# Shaping an antibody against a phage glutaredoxin domain protein

The target is a glutaredoxin domain-containing protein from unclassified Caudoviricetes.

Target sequence: MIQIYGIDDCRWCEKTKVLLDTAGKEYSYTQIEDANKQAFMDGFQLVYPDSPRTFPRVTVVVQDPEKFEPVVKLIGGFDEILEEVLHERV

Starting antibody Fv, with heavy (HC) and light (LC) chains each numbered sequentially: VH: EVQLVESGGGLVQPGRSLKLSCLASGSTFILLETKWIRQAPGKGLEWVASINLRGDKSYYADTVKGRFTISRDNARNTLYLQMTSLRSEDTALYYCAALGFYDSSGLFDFWGPGTVVTVSS VL: EIVLTQSPTTMAASPGEKVTLNCLASSSVSSITWYQQKSGASPKLWIYGTSNLASGVPNRFSGSGSGTSYSLAISSMEAEDVATYYCLHEYYPRSMTFGAGTKLELK

A model of the two together, with the target as the first chain:
């Protein structure tokens, strides 16, 4: 399951949704309200310390072959999900 | 390579209506940020209207708000501008413009040659 | 509402001269875009994000500024640089504002 975290008035958030719609990919979209952006990014960077504090943030649930349980992998932003779509890795 | 071609301009009397069209050639139209920009004779560029990629949100300059409607048909690769209650100050060359992105750091634009709208009694 | 004031309105420069065109915003903005328009042609994106050259723009061009004061510079004027230059601020997706333009001529 592809998950997009976005904000209002965000050029790249819209492009990410259109990209995935056009590619026929299912996704969930969560809009982060302005008042919550700082808290969201603080929590996000605890899980993904090297992540930029930019929107959109895109993750995917994948099966961990070593643990037999799903894990959430950070894809990144628009550029990263575009590359994953072009190479058919999602 | 995207090419944009505007049509629908003409000579009309004040108070009348016109509908402009902009046909885009290319397979990526739905990813293009599209807008109408006009230029009165001998004057500068003026933003008129913009529309989001899906076509469900539109934005207008105060000078045209309530009189003009931008729309896009992604299946036909076409951008529209419905103009009503035209005034002499709407006389201009109307450009269709699109902003494309290679990625978040690679930006490029496309403009059509424009279509002339003349509002005169 | 942001108003962009470009100066000078018209400027002439000899080949090889340094050229600076100014764009003053009525309140602080995060970035400015520049367009070049030659007589009889559609505008072309020239500089975006204040300082990034669009594809095909010669390296003699540069953009700079912050807050309310922005500029486009040409380190050495060439005849092909004759055009009108517009600055633009975009408050995405809600509005766009162009300056009135600076006409650059060959002296």
């Amino acid at each position: 399951m592809i998950q997009i975290y976005g904000i209002d008035d965000c050029r790249w958030c819209e492009k990410t949704k259109v990209l995935l719609d056009t590619a026929g990919k299912e996704y969930s979209y969560t809009q982060i309200e302005d008042a919550n952006k700082q808290a969201f990014m603080d929590g996000f960077q605890l899980v993904y310390p090297d992540s930029p504090r930019t929107f959109p943030r895109v993750t995917v649930v994948v099966q961990d072959p070593e643990k037999f349980e799903p894990v959430v992998k950070l894809i990144g932003g628009f550029d990263e999900i575009l590359e994953e779509v072009l190479h058919e890795r999602v | 390579e995207v090419q944009l071609v505007e049509s629908g301009g003409g000579l009309v009397q004040p108070g009348r209506s016109l509908k402009l069209s902009c046909l885009a050639s290319g397979s990526t139209f739905i990813l293009l940020e599209t807008k109408w920009i006009r230029q009165a004779p001998g004057k500068g560029l003026e933003w008129v209207a913009s529309i989001n990629l899906r076509g469900d949100k539109s934005y207008y300059a105060d000078t045209v708000k309530g009189r003009f409607t931008i729309s896009r048909d992604n299946a036909r690769n076409t951008l529209y501008l419905q103009m009503t209650s035209l005034r002499s100050e709407d006389t201009a060359l109307y450009y269709c413009a699109a902003l494309g992105f290679y990625d978040s750091s690679g930006l490029f634009d496309f403009w059509g040659p424009g279509t002339v709208v003349t509002v005169s009694s | 509402e942001i108003v962009l004031t470009q100066s000078p309105t018209t400027m002439a420069a000899s080949p090889g001269e340094k050229v600076t065109l100014n764009c003053l915003a009525s309140s602080s903005v995060s970035s400015i875009t520049w367009y070049q328009q030659k007589s009889g042609a559609s505008p072309k994106l020239w500089i975006y994000g204040t300082s990034n050259l669009a594809s095909g723009v010669p390296n003699r061009f540069s953009g700079s500024g912050s807050g309310t004061s922005y500029s486009l510079a040409i380190s050495s004027m060439e005849a092909e640089d004759v055009a009108t230059y517009y600055c633009l601020h975009e408050y995405y997706p809600r509005s766009m504002t162009f300056g009135a333009g600076t006409k650059l001529e060959l002296k």

Every structure here, and every gain, loss or tie, is a computational estimate rather than a measurement.

## The heavy-chain loops

What does HC D103H do? By the score, it is level with the starting design. The aspartate sits unfavorably close to another negative charge, target D79, while histidine only grazes target W12. Removing that like-charge pairing is apparently not enough on its own.

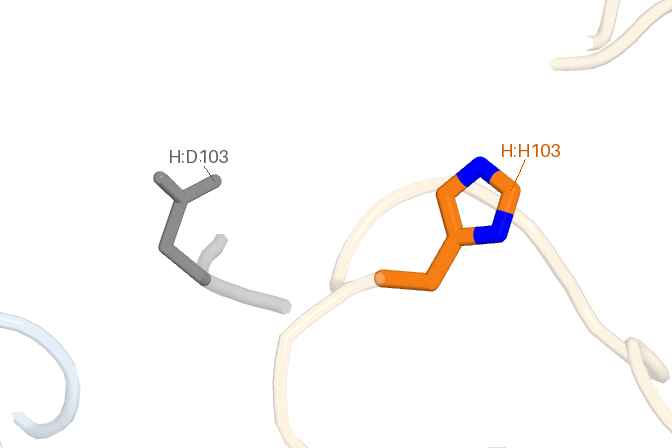
HC D103H, with no target residue near enough to draw; close-ups show old side chains in gray, new ones in orange and target residues in blue. Each close-up shows one of several predicted models, with close polar atoms joined by dashes; the discussion ignores those that don't recur across predictions.

How does HC L53D fare? It is far inferior by the score. This CDR-H2 leucine packs against target E14, K15 and V18, with a backbone hydrogen bond to E14. The variant cannot be placed reliably, but aspartate probably sacrifices nonpolar packing while bringing negative charge toward E14.

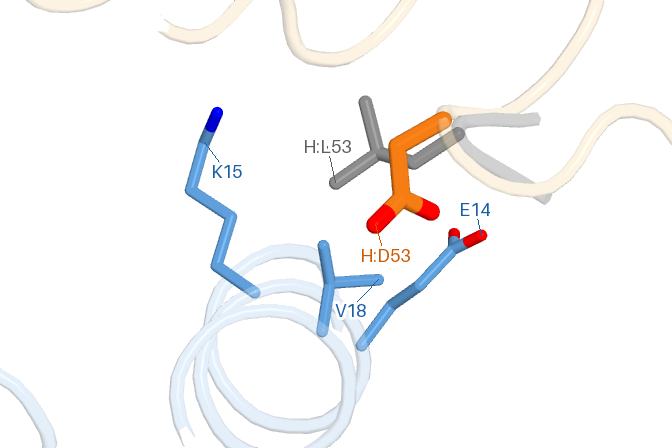
HC L53D with target E14, K15 and V18, overlaid on the earlier pose.

What about HC L31P? The predicted effect is strongly negative. In CDR-H1, leucine rests on target V18 and makes a backbone hydrogen bond with target K15. No dependable pose emerges with proline, whose ring may distort the loop and offers less reach for packing.

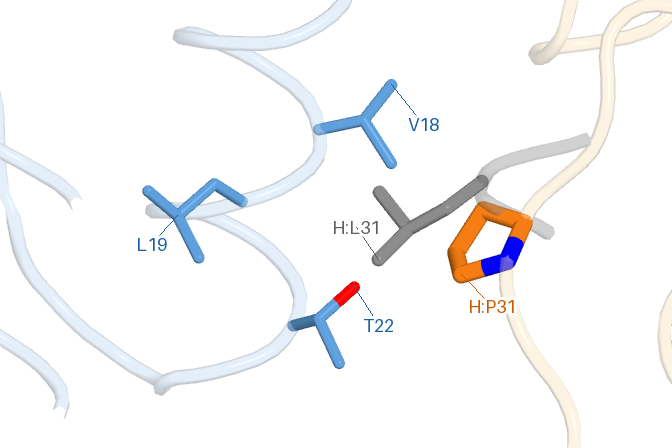
HC L31P with target V18, L19 and T22, overlaid on the earlier pose.

## Around target R11

What happens with LC Y92R? The variant is far inferior by the score. The CDR-L3 tyrosine lies against target R11, and its replacement leaves the pose uncertain. Arginine plausibly trades a useful aromatic surface for repulsion between positive charges.

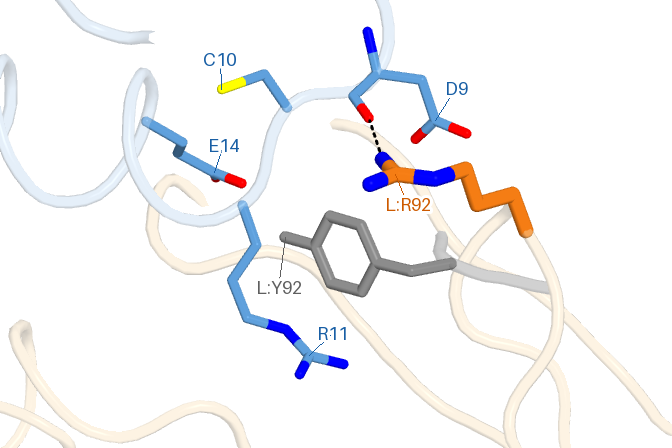
LC Y92R with target D9, C10, R11 and E14.

And the opposite charge, LC Y92E? Its predicted effect is negative, again without a trustworthy pose. Glutamate could in principle pair with target R11, but that seems a poor substitute for the ring's packing, and acidic target D9 and E14 are nearby.

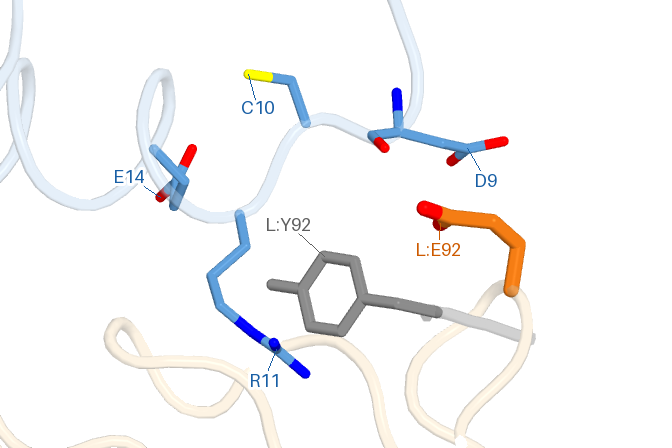
LC Y92E with target D9, C10, R11 and E14.

Where does HC F101W land? It roughly ties with the starting design. Phenylalanine and tryptophan at this CDR-H3 position both pack against target R11, W12 and K15, so the larger ring fits without finding new partners.

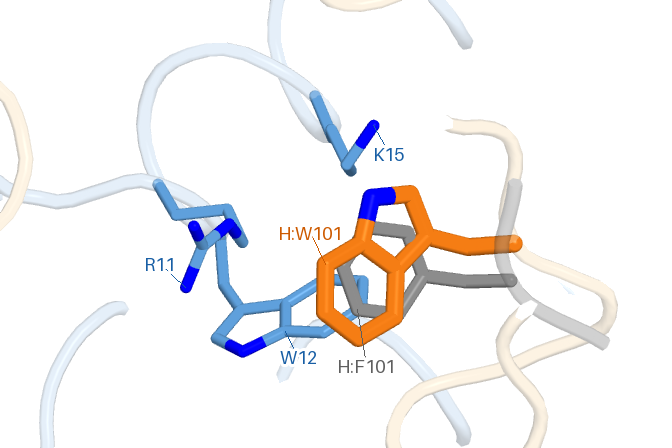
HC F101W with target R11, W12 and K15.

What comes of LC Y92G? The predicted effect is strongly negative, and the complex cannot be modelled with confidence. Glycine removes the side chain that covers target R11 and may loosen the loop. Since it adds no charge, repulsion alone is unlikely to explain this position's sensitivity.

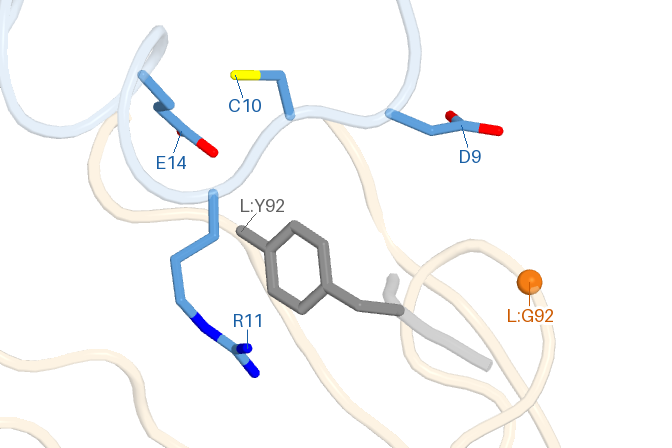
LC Y92G with target D9, C10, R11 and E14, overlaid on the earlier pose.

## CDR-H3 and its neighbors

How does HC D103E compare? It is superior by the score and becomes the working design. Glutamate is still close to the negative charge of target D79, but now makes a backbone hydrogen bond with it and packs on target W12. The extra methylene probably supplies the reach.

The wider interface shifts too. HC L31 picks up target L19, HC L99 meets target R11, and HC G100 gains a backbone hydrogen bond with target K15. Meanwhile, HC N52 lets go of target E14, and HC F101 stops packing on W12.

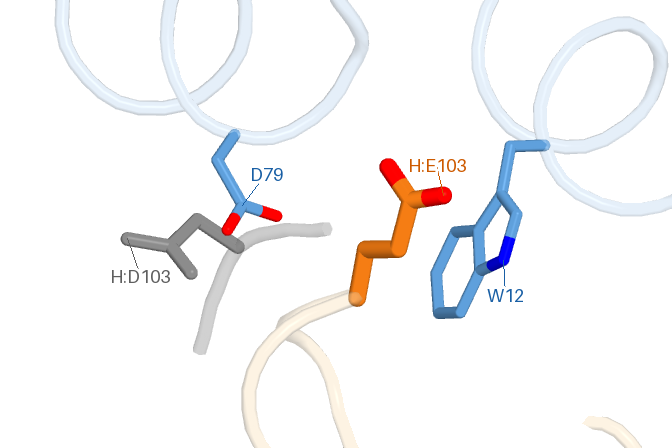
HC D103E with target W12 and D79, the old binder overlaid on the new pose.

What does HC E103N bring? The predicted effect is negative, so glutamate stays. The shorter, neutral asparagine only brushes target W12, F78 and D79. HC L31 and HC L99 also lose packing, despite new contacts elsewhere with target E14 and K15. Reach seems to matter more here than shedding the charge.

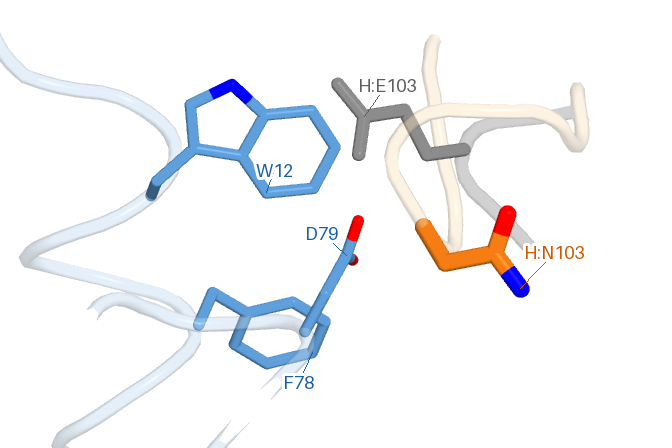
HC E103N with target W12, F78 and D79, the old binder overlaid on the new pose.

What is the effect of HC F101L? This substitution is superior by the score and joins the working design. With HC E103 in place, phenylalanine only skims target W12, K15, F78 and L82. Leucine packs against F78 and L82 and makes a backbone hydrogen bond with K15, while HC E103 gains a hydrogen bond to W12. A smaller, branched side chain appears to settle better into this nonpolar patch.

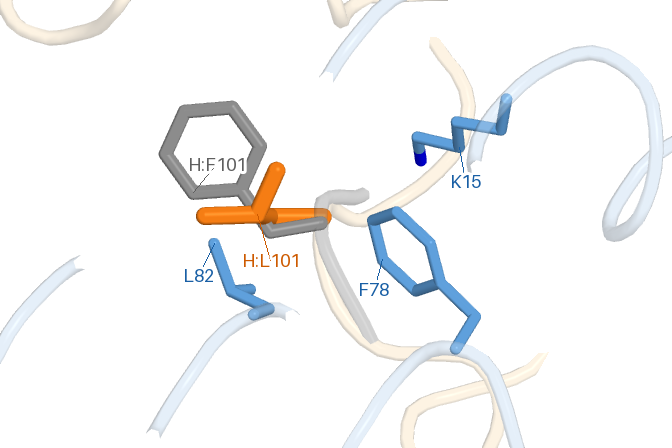
HC F101L with target K15, F78 and L82.

## CDR-L3 and CDR-H1

Does LC P93I change the picture? The predicted effect is about neutral, and the working design keeps proline. Proline packs on target D9, whereas isoleucine makes only a glancing contact with target R11. HC L31 gains packing on target K15 and HC E103 loses its hydrogen bond to target W12, changes that may offset each other.

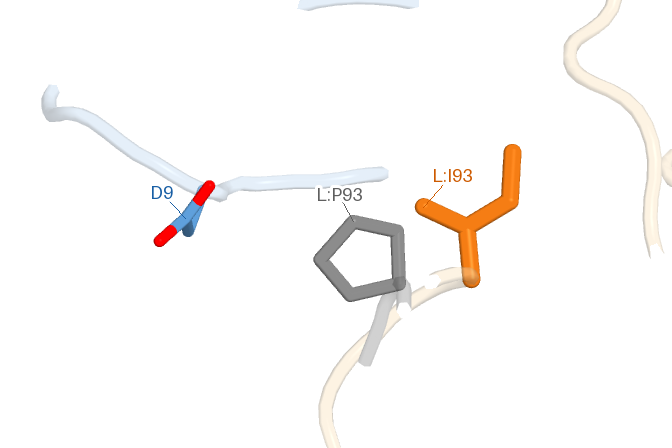
LC P93I with target D9.

How does HC L31F turn out? By the score, it is inferior to the working design. Phenylalanine keeps the packing on target V18 and L19 and reaches target T22, but the backbone hydrogen bond with target K15 disappears. HC E33 now packs on K15, evidently without compensating. The bulkier ring may nudge the loop out of position.

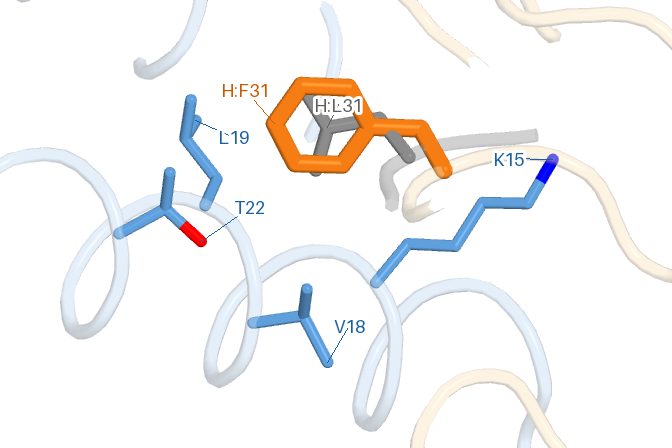
HC L31F with target K15, V18, L19 and T22.

What follows from LC Y92L? The predicted effect is strongly negative. In the working design, tyrosine spans target D9, C10 and R11, while leucine holds only R11. Hydrophobicity alone seems insufficient, and the broad, flat ring is probably what suits this site.

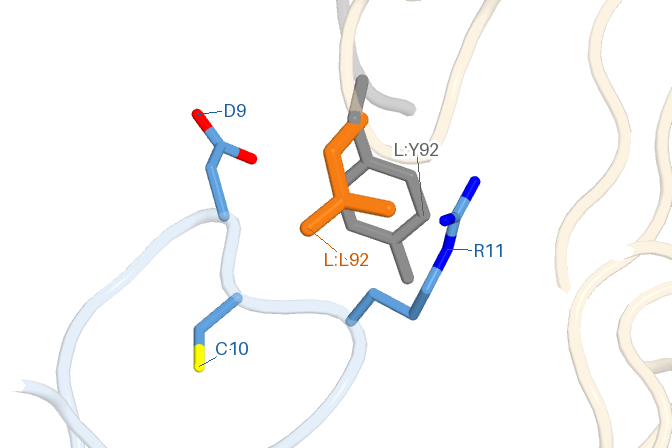
LC Y92L with target D9, C10 and R11.

What about HC L31K? It is far inferior by the score, with no reliable pose. Leucine lies on target V18 and L19 and has its backbone hydrogen bond with target K15. Lysine would likely put a positive charge into a greasy patch, next to another lysine.

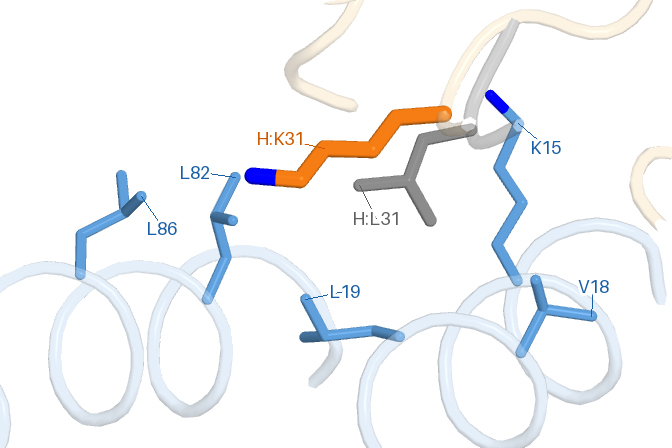
HC L31K with target K15, V18, L19, L82 and L86.

How does LC Y92E behave in the current working design? Here the predicted effect is strongly negative. Tyrosine's packing on target D9, C10 and R11 vanishes, and glutamate forms no lasting contact with the target. Once more, the opportunity for a salt bridge does not seem to replace the ring.

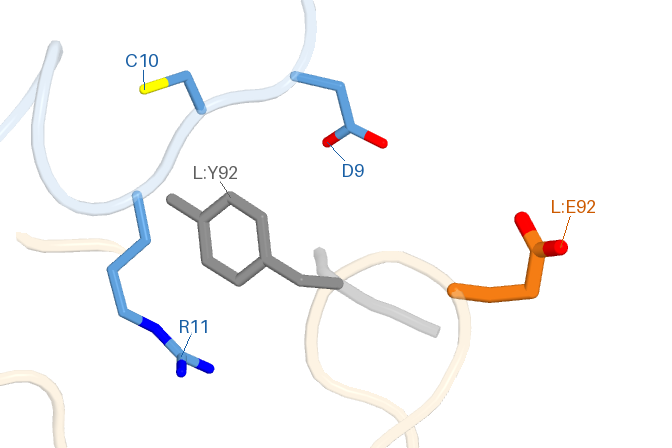
LC Y92E with target D9, C10 and R11.

What does the neighboring substitution LC Y91D do? The predicted effect is positive, and it enters the working design. Neither tyrosine nor aspartate touches the target consistently, and the only new contact is HC L31 packing on target K15. The contacts do not explain this step, so any benefit is presumably indirect.

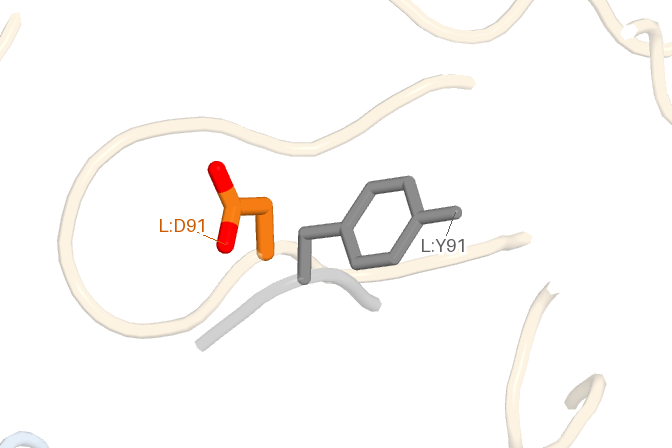
LC Y91D, with no target residue near enough to draw.

## The whole interface

The best design combines HC D103E + HC F101L + LC Y91D. It is far superior to the start by the score, although its predicted interface is only moderately confident.

Final sequence: VH: EVQLVESGGGLVQPGRSLKLSCLASGSTFILLETKWIRQAPGKGLEWVASINLRGDKSYYADTVKGRFTISRDNARNTLYLQMTSLRSEDTALYYCAALGLYESSGLFDFWGPGTVVTVSS VL: EIVLTQSPTTMAASPGEKVTLNCLASSSVSSITWYQQKSGASPKLWIYGTSNLASGVPNRFSGSGSGTSYSLAISSMEAEDVATYYCLHEDYPRSMTFGAGTKLELK

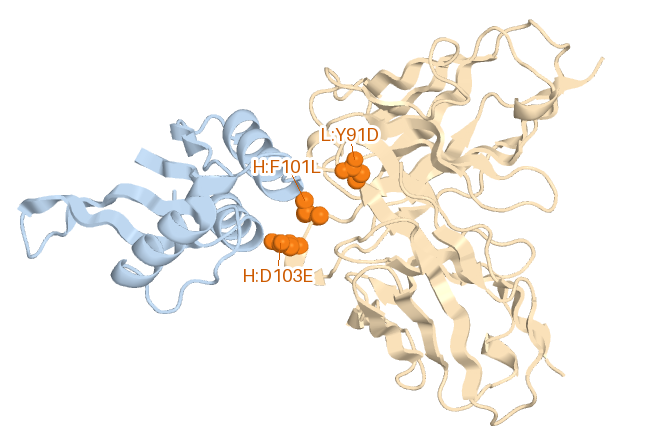
The final complex, with the target in pale blue, the binder in pale orange and the side chains that differ from the start as orange spheres.

Along the target helix carrying K15, V18 and L19, the predictions favor medium-sized aliphatic side chains, namely leucines at HC 31 and HC 53. Across from target F78 and L82, they favor leucine at HC 101, in combination with a glutamate at HC 103 that is long enough to reach target W12. Over target D9, C10 and R11, they favor tyrosine at LC 92 above every replacement tried. Aspartate at LC 91 is also preferred, for unclear reasons.

Polar contacts frame this packing in the model, though no step tests these residues directly. HC E33 and LC E90 form salt bridges with target R11, LC R94 with target D9, and HC R54 with target D21. HC S104 and HC Y102 hydrogen-bond to target D79 and E83, respectively.

The predictions argue against lysine, proline or phenylalanine at HC 31, aspartate at HC 53, asparagine at HC 103, and giving up the ring at LC 92. Overall, they favor snug nonpolar packing that preserves the backbone hydrogen bonds with target K15 and D79.